Target, the DUF7674 domain-containing protein from the Acinetobacter calcoaceticus/baumannii complex: MTNTEEFFERVLREIPELRNFYQDELNYWAPEKPPLTLFMSNFARELLTLNIDNELLIKILNLIELAISSSNDNLSNAVATGFLETLYFNFPKESKESFHSILGEKARDHIDRLASFYG
Starting binder, a nanobody: QVQLVESGGGLAQAGGSLRLSCAASGRRRFNFVMAWFRQPPGKEREFVAAGDWLVDKTYYADSVKGRFTISRDNAKNTVYLQMNSLKPEDTAVYYCAADGSPSSVDPDDYDYWGQGTQVTVSS

Folding the sequences together gives this model.
């Protein structure tokens, strides 16, 4: 995974229901690009409004692992701090422990380092 | 704003079977934890079974282990309770619940509830 546009498109391929939100965000900010971390955060918030099963969620978590593992700091930082943190901290509280248990290694490490820092 | 609708209740003979269904709908829909509770006549609501579908784990009250099976279909928003070897003691209103702790038998830990479906088991 090489850039943030690829991350968005791969998520949209798995969850086409997000396409209208994605396009609306681009249109609102045009001709400028949305601030990247805000865009990632709002994309995660919109995902949380959808009815997805655990198989689809695991596919998204795999995309997060690929993005966080990238040598592209713009991609890895935006996905970690924007998308992943928003998804985790807004995940339903009753399922948060189970969600933590299915995170990929790098994603879990990121979340665990953050909790240690604030905790 | 999760809505839960139970169905499949009714009258059964002891030793018989029934299958309850619970359909969930709503805008915010990570309903990975879903459970069945029941309220026997004149008693408090008690835990029957739960599923944590994020990790595919199931939990059962001792009184129903081996007789009842909780499951979820591939449509993901319908949960079932297959009740086999029914006993008169299984007579109750059965409730579907969502978004609680699957390790907890406490009804107060569940945020959303259906209206209930009556199951009556005759001798």

Binder residues are numbered sequentially along the chain shown, not by an antibody scheme. The nanobody sits on a site built from two stretches of the target. One runs from Leu47 to Leu57 and includes the loop Leu50 to Asp53; the other runs from the loop Phe91 to Ser95 into the helix carrying Ser98, Phe99 and Ile102. In the starting model, CDR1 places Phe30 and Phe32 against the target, CDR2 contributes Asp52, Trp53, Leu54 and Val55, and CDR3 brings Asp99 and Asp111 close to the target's Glu94. Structures and binding effects alike are computed from models, and no experiment has tested them. Each step below edits the best design so far, called the baseline.

Leu54, in CDR2, rests on the target's Phe91, Ser98, Phe99 and Ile102. What does Leu54→Tyr do?

Prediction: The edit is expected to reduce affinity sharply, so the starting design remains the baseline. The model gives Tyr54 no dependable placement, and no new contacts can be read. A likely reason is size: tyrosine is bulkier than leucine and adds a polar hydroxyl among mostly greasy neighbors.

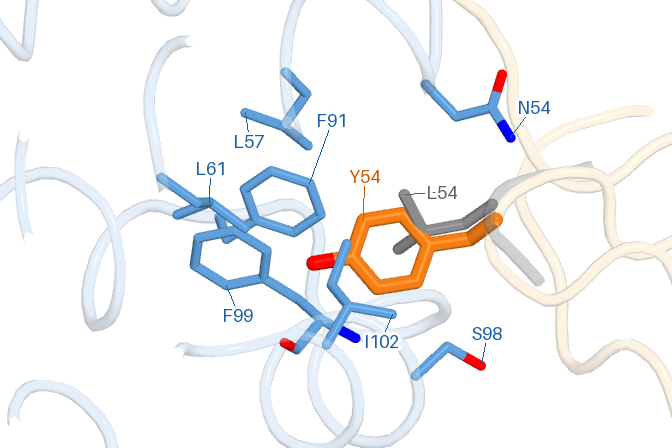
Close-up of Leu54→Tyr laid onto the earlier design's pose, with the old side chain gray, the new one orange and target residues, including Phe91, Ser98, Phe99 and Ile102, blue. The close-ups each come from a single predicted structure, whose polar contacts are dashed; the text follows the consensus of the predictions, so the two can differ.

The same leucine can be given a ring without the hydroxyl. How does Leu54→Phe fare, given the same four target contacts at the outset?

Prediction: It ranks far worse, and the baseline is unchanged. Phe54 has no reliable modeled position either. Phenylalanine is fully hydrophobic, so polarity cannot be the whole story; the larger ring is probably a poor fit here.

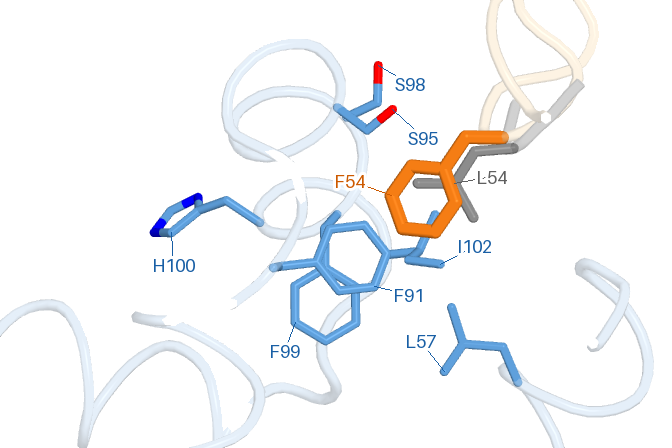
Close-up of Leu54→Phe laid onto the earlier design's pose, with target residues including Phe91, Ser98, Phe99 and Ile102.

Now the side chain shrinks. Leu54 still begins against Phe91, Ser98, Phe99 and Ile102; what follows from Leu54→Ala?

Prediction: This edit is computed to be strongly unfavorable, and Leu54 stays in the baseline. The pose is again too uncertain to list contacts for Ala54. Alanine is hydrophobic but small, so it probably leaves much of leucine's contact surface unfilled.

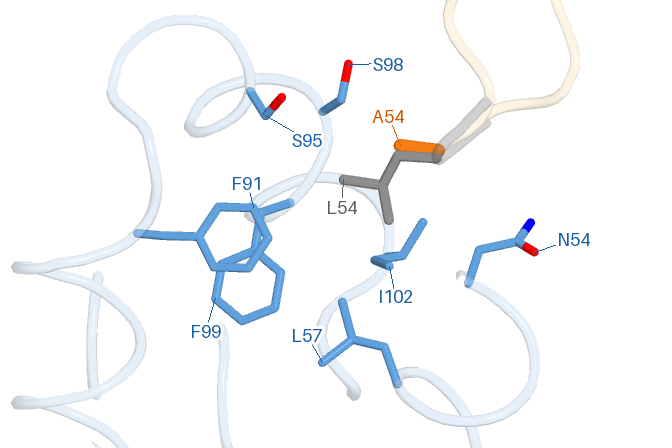
Close-up of Leu54→Ala laid onto the earlier design's pose, with target residues including Phe91, Ser98, Phe99 and Ile102.

This step makes two edits together, Phe32→Ile in CDR1 and Ser101→Leu in CDR3. Phe32 lies against the target's Asp53, Asn54 and Phe91, while Ser101 only grazes Glu94. What is the joint effect?

Prediction: Together they are predicted to impair binding severely, and neither is carried forward. No trustworthy placement emerges for Ile32 or Leu101. Losing the aromatic ring beside Phe91 may contribute, but the pair cannot be split into separate effects.

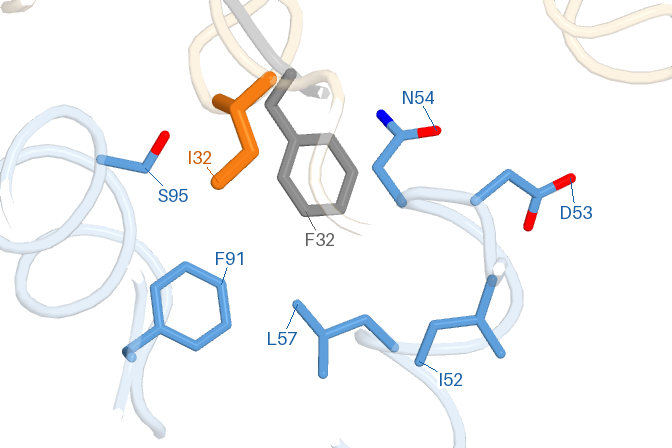
Close-up of Phe32→Ile laid onto the earlier design's pose, with target residues including Asp53, Asn54 and Phe91.

Isoleucine has the same number of atoms as leucine but branches at a different point. With Leu54 touching Phe91, Ser98, Phe99 and Ile102, what does Leu54→Ile do?

Prediction: The edit is expected to hurt, though less than the other replacements tried here, and the baseline stands. Contacts for Ile54 cannot be assigned with confidence. Since size and greasiness are matched, the shape of the side chain probably matters too.

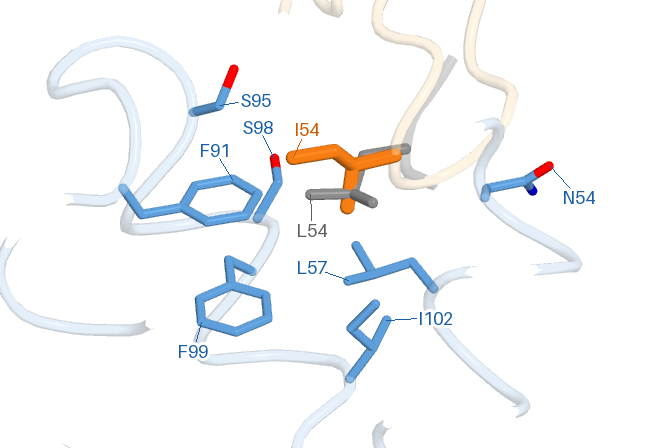
Close-up of Leu54→Ile, with target residues including Phe91, Ser98, Phe99 and Ile102.

Asp99, in CDR3, lies against the target's Glu94, placing two negative charges close together. What happens with Asp99→Gly?

Prediction: It ranks far better and becomes the new baseline. Gly99 itself makes only slight contact with Lys93 and Glu94. Elsewhere, the binder's Arg28 now forms a salt bridge with Glu94, Arg29 lies against Thr49, and the backbone of Asn74 hydrogen-bonds to Asn51. Relief of the repulsion between like charges is the likely reason.

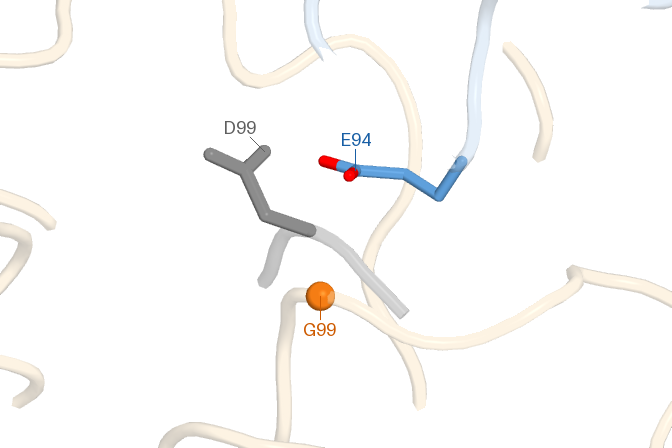
Close-up of Asp99→Gly, with the target's Glu94.

On the new baseline, Leu54 keeps its four side-chain neighbors and its backbone also hydrogen-bonds to the target's Asn54. Asp56, also in CDR2, hydrogen-bonds to that same Asn54. What do Leu54→Ala and Asp56→Phe do together?

Prediction: The pair is computed to be highly unfavorable, and both original residues are kept. Neither new side chain has a pose firm enough to interpret. The smaller alanine probably costs hydrophobic contact, as before, but the share due to Phe56 is unknown.

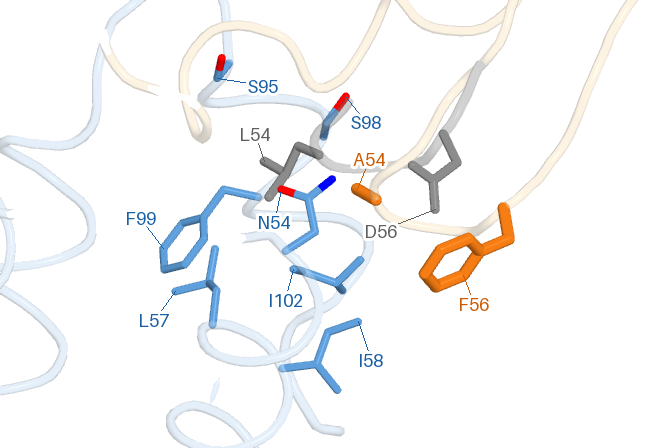
Close-up of Leu54→Ala and Asp56→Phe, with target residues including Asn54, Ser98, Phe99 and Ile102.

Position 99 now holds a glycine that just brushes the target's Lys93 and Glu94. How does a neutral but larger residue, Gly99→Gln, behave?

Prediction: Affinity is expected to fall steeply, so Gly99 remains. Gln99 makes only a marginal contact with Glu94, while the Arg28 salt bridge to Glu94 disappears, as do the backbone hydrogen bonds from Leu54 to Asn54 and from Asn74 to Asn51. The added bulk may disturb the surrounding interface.

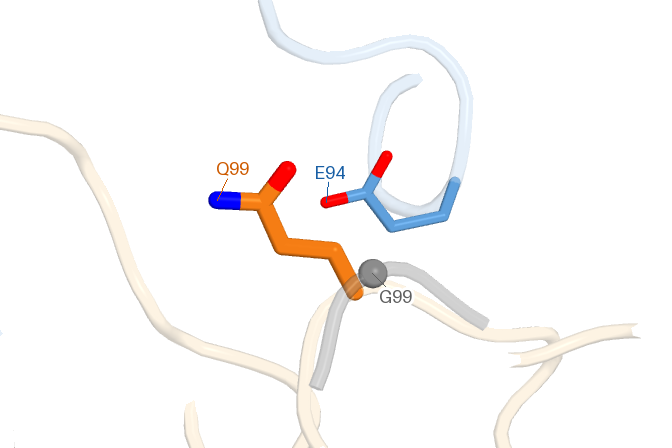
Close-up of Gly99→Gln, with the old binder laid onto the new pose and the target's Glu94 drawn.

Next door in CDR3, Gly100 makes slight contact with the target's Glu94. What does a long, positively charged side chain do there, in Gly100→Lys?

Prediction: The edit ranks far worse, and the baseline does not move. Lys100 has no confident position, so the contacts offer no explanation. Its charge is opposite to that of Glu94, yet this brings no predicted benefit; the much larger side chain may simply be hard to accommodate.

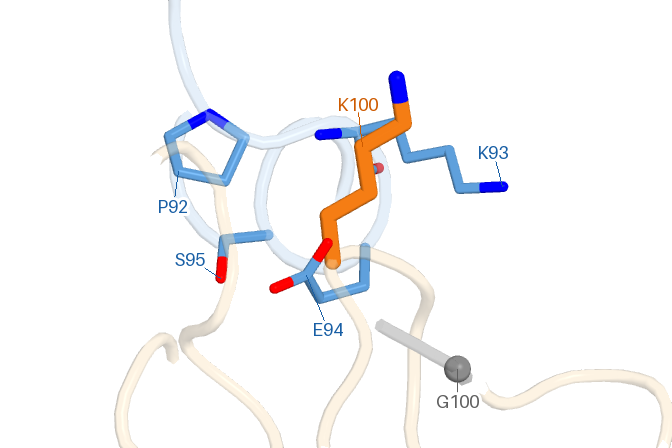
Close-up of Gly100→Lys laid onto the earlier design's pose, with the target's Pro92, Lys93, Glu94 and Ser95.

Two CDR1 edits come together here, Phe30→Leu and Phe32→Tyr. Phe30 touches the target's Leu48, Leu50, Ile52, Phe91 and Pro92; Phe32 touches Asp53, Asn54 and Phe91. What is their combined effect?

Prediction: They are predicted to impair binding, and both phenylalanines stay. Leu30 keeps every neighbor except Leu50. Tyr32 hydrogen-bonds to the backbone of Ile52 but no longer rests on Asn54, and the backbone hydrogen bonds of Leu54 and Asn74 are lost. Those losses may outweigh the one gained, though neither edit can be blamed alone.

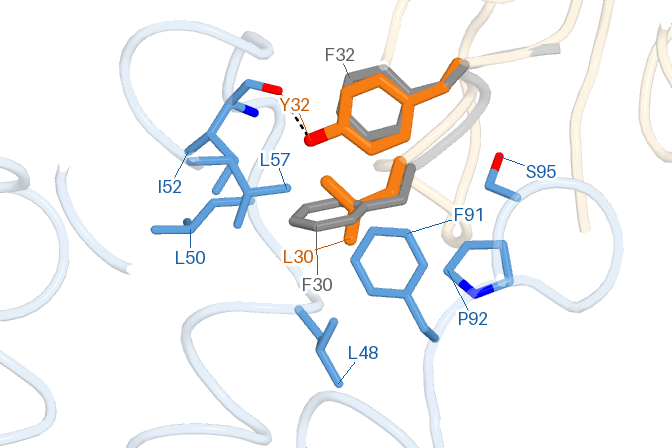
Close-up of Phe30→Leu and Phe32→Tyr, with target residues including Leu48, Leu50, Ile52, Phe91 and Pro92.

Leu54→Ala returns, now alone on the baseline that carries Gly99. Leu54 contacts Phe91, Ser98, Phe99 and Ile102, and its backbone hydrogen-bonds to Asn54. Does the changed background alter the answer?

Prediction: No; the edit is still expected to hurt badly, and Leu54 is retained. Ala54 cannot be placed reliably. The result agrees with the earlier single edit, and the loss of hydrophobic surface remains the probable cause.

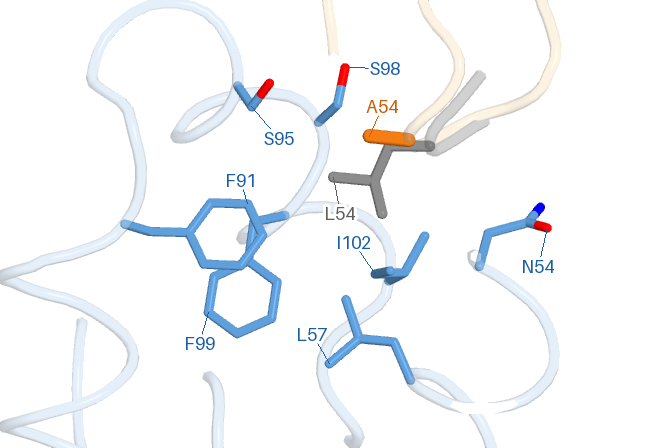
Close-up of Leu54→Ala laid onto the earlier design's pose, with target residues including Asn54, Phe91, Ser98, Phe99 and Ile102.

Asp52, in CDR2, hydrogen-bonds to the target's Ser98. Asparagine is nearly the same size but carries no charge. What does Asp52→Asn do?

Prediction: It is computed to be very unfavorable, and Asp52 stays in the baseline. The model offers no dependable pose for Asn52. With size almost unchanged, the missing negative charge is the likeliest difference, perhaps through a weaker interaction with Ser98.

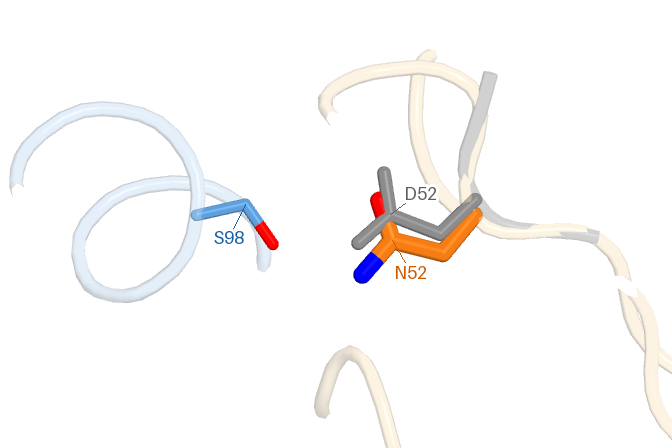
Close-up of Asp52→Asn laid onto the earlier design's pose, with the target's Ser98.

Gly100, still only skimming Glu94, is now tested with the other long, positively charged residue. What is the effect of Gly100→Arg?

Prediction: A large loss of affinity is expected, and the glycine is kept. Arg100, too, lacks a settled position. Arginine and lysine share both charge and length, so the two results together suggest that a large side chain is poorly tolerated here, whatever its attraction to Glu94.

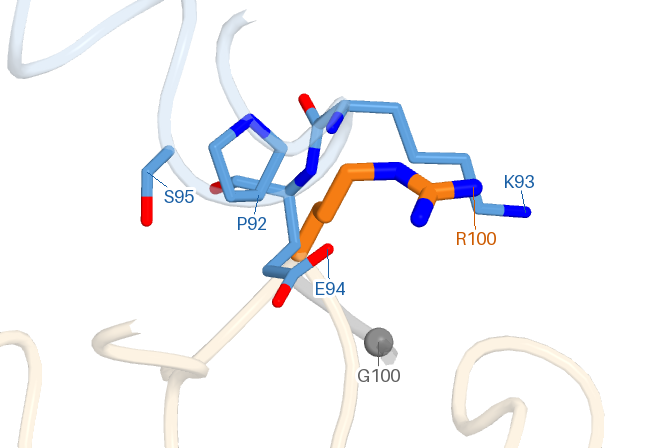
Close-up of Gly100→Arg laid onto the earlier design's pose, with the target's Pro92, Lys93, Glu94 and Ser95.

Phe30 sits among the target's Leu48, Leu50, Ile52, Phe91 and Pro92. What changes when a hydroxyl is added to its ring, in Phe30→Tyr?

Prediction: The edit ranks worse, and Phe30 remains. Tyr30 now touches Asn51, Ile52 and Asp53, giving up Leu48, Leu50, Phe91 and Pro92. The backbone hydrogen bonds of Leu54 and Asn74 vanish, as does Asn74's contact with Asp53. Tyrosine's added polarity probably suits the greasy patch less well.

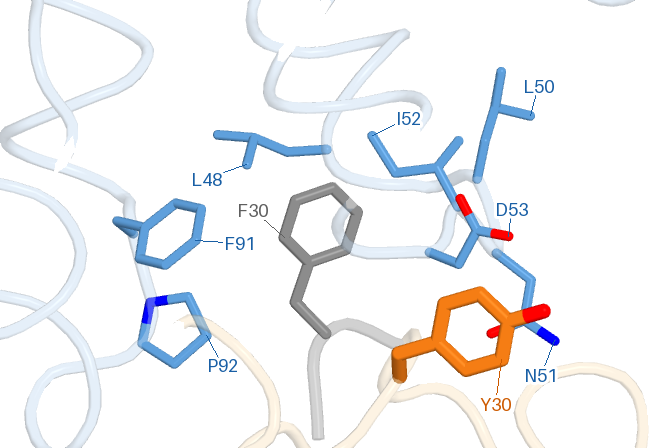
Close-up of Phe30→Tyr, with target residues including Leu48, Leu50, Asn51, Ile52, Asp53, Phe91 and Pro92.

Phe32 lies against the target's Asp53, Asn54 and Phe91. What does the small polar side chain of Phe32→Asn do in its place?

Prediction: Binding is predicted to be impaired severely, so Phe32 stays. Asn32 makes only faint contact with Asn54 and Ser95. Hydrogen bonds to the target from Asp56 and from the backbones of Leu54 and Asn74 are lost as well. Replacing a large aromatic ring with a small polar group probably removes much of the hydrophobic contact.

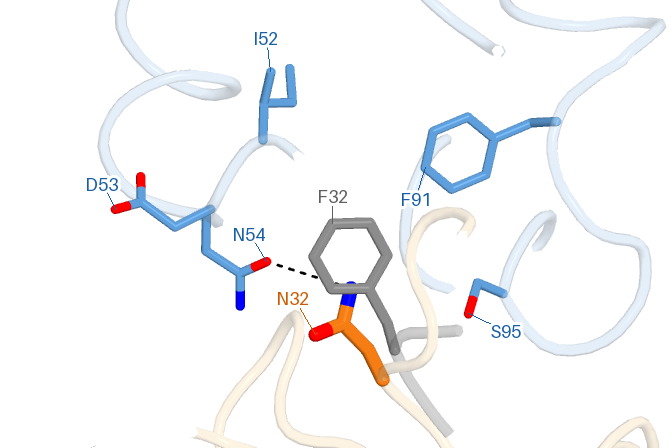
Close-up of Phe32→Asn, with the target's Ile52, Asp53, Asn54, Phe91 and Ser95.

Position 30 can also take a flexible, unbranched hydrophobic chain. Phe30 begins against Leu48, Leu50, Ile52, Phe91 and Pro92; what does Phe30→Met do?

Prediction: This edit is expected to enhance affinity, and Met30 joins Gly99 in the new baseline. Met30 reaches Leu47, Leu48, Ile52 and Phe91, and shares a backbone-to-backbone hydrogen bond with Leu48. Arg29 replaces Arg28 as the salt-bridge partner of Glu94, and the backbone of Asn31 gains a hydrogen bond to Asn51, while that of Asn74 loses one. Methionine's flexibility may help it settle into this patch.

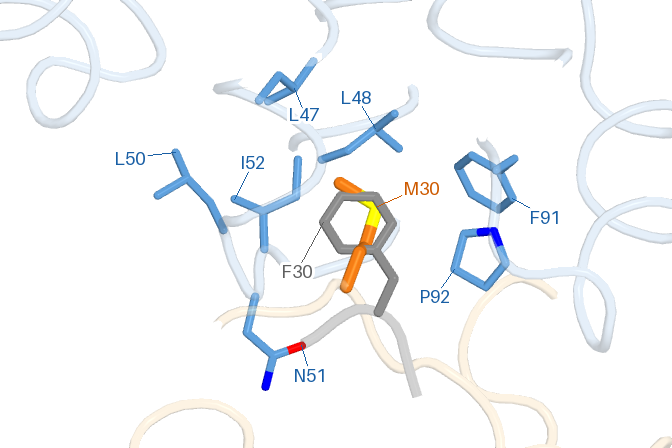
Close-up of Phe30→Met, with target residues including Leu47, Leu48, Leu50, Ile52, Phe91 and Pro92.

Two more edits are paired, Asn31→Ile in CDR1 and Asp56→Asn in CDR2. The backbone of Asn31 hydrogen-bonds to the target's Asn51, and Asp56 hydrogen-bonds to its Asn54. What do they do together?

Prediction: The pair is predicted to improve binding, and both edits enter the baseline. Ile31 has no lasting contact with the target, and Asn56 only brushes Asn54. Meanwhile, Arg27 now rests on Asn51 and Leu54 on Asn54. These modest changes do not clearly explain the gain, nor show which edit supplies it.

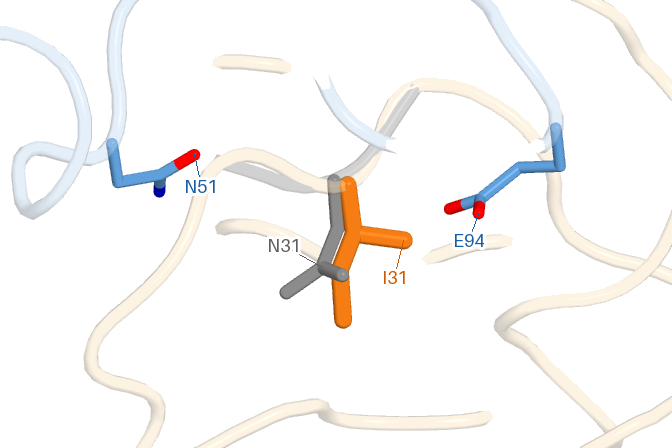
Close-up of Asn31→Ile, with the target's Asn51 and Glu94.

Arg27, in CDR1, lies against the target's Asn51, and the backbone of Gly99 hydrogen-bonds to Lys93. What is the joint effect of Arg27→Tyr and Gly99→Arg?

Prediction: The combination ranks far worse, and neither edit is kept. Both new residues lack a credible placement. Arg99 would bring positive charge near Lys93, a possible source of repulsion, but the contribution of Tyr27 cannot be separated.

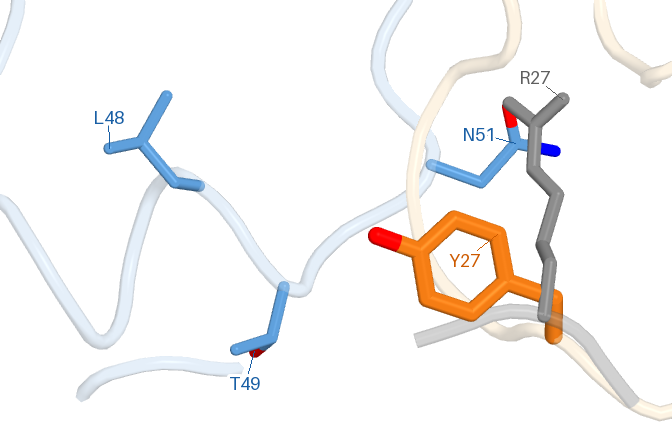
Close-up of Arg27→Tyr laid onto the earlier design's pose, with the target's Leu48, Thr49 and Asn51.

The best design overall therefore carries Asp99→Gly, Phe30→Met, Asn31→Ile and Asp56→Asn, and it is predicted to bind far better than the start.

Final design: QVQLVESGGGLAQAGGSLRLSCAASGRRRMIFVMAWFRQPPGKEREFVAAGDWLVNKTYYADSVKGRFTISRDNAKNTVYLQMNSLKPEDTAVYYCAAGGSPSSVDPDDYDYWGQGTQVTVSS

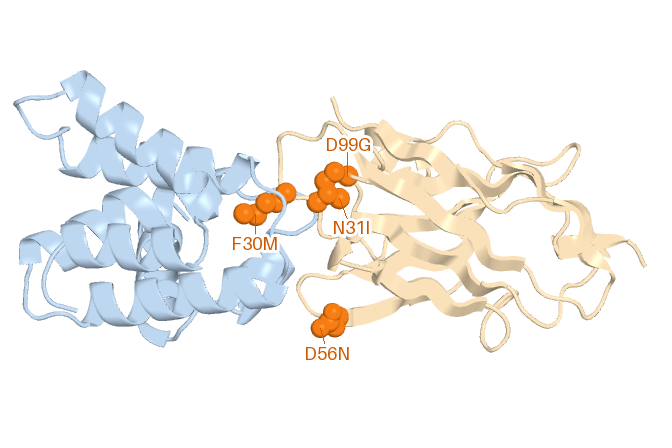
The whole final complex, with the target pale blue, the binder pale orange and the side chains that differ from the start shown as orange spheres.

What, then, do the predictions favor against this target? In CDR2, they favor leucine at position 54, against Phe91, Ser98, Phe99 and Ile102. Larger rings, a smaller alanine and a differently branched isoleucine all rank worse, so both size and shape appear to matter. Aspartate at 52 is also favored, hydrogen-bonding to Ser98; its uncharged near-twin asparagine is the only alternative tried.

In CDR1, position 30 calls for a hydrophobic side chain facing Leu47, Leu48, Ile52 and Phe91. Methionine ranks above phenylalanine, and tyrosine below it; leucine is tried only alongside another edit. Position 32 favors phenylalanine, next to Asp53, Asn54, Leu57 and Phe91. Asparagine alone is strongly unfavorable there, while the evidence on isoleucine and tyrosine comes from paired edits.

In CDR3, the advice is to keep the loop small where it meets Lys93 and Glu94. Glycine at 99 outranks both aspartate, which sets like charges together, and bulkier glutamine; arginine fails there only in a pair. Glycine at 100 outranks lysine and arginine, so a charge opposite to Glu94 is not enough in itself. That acidic residue is better met from CDR1, where Arg29 forms the salt bridge in the final model. Isoleucine at 31 and asparagine at 56 are favored as a pair, with their separate merits unresolved.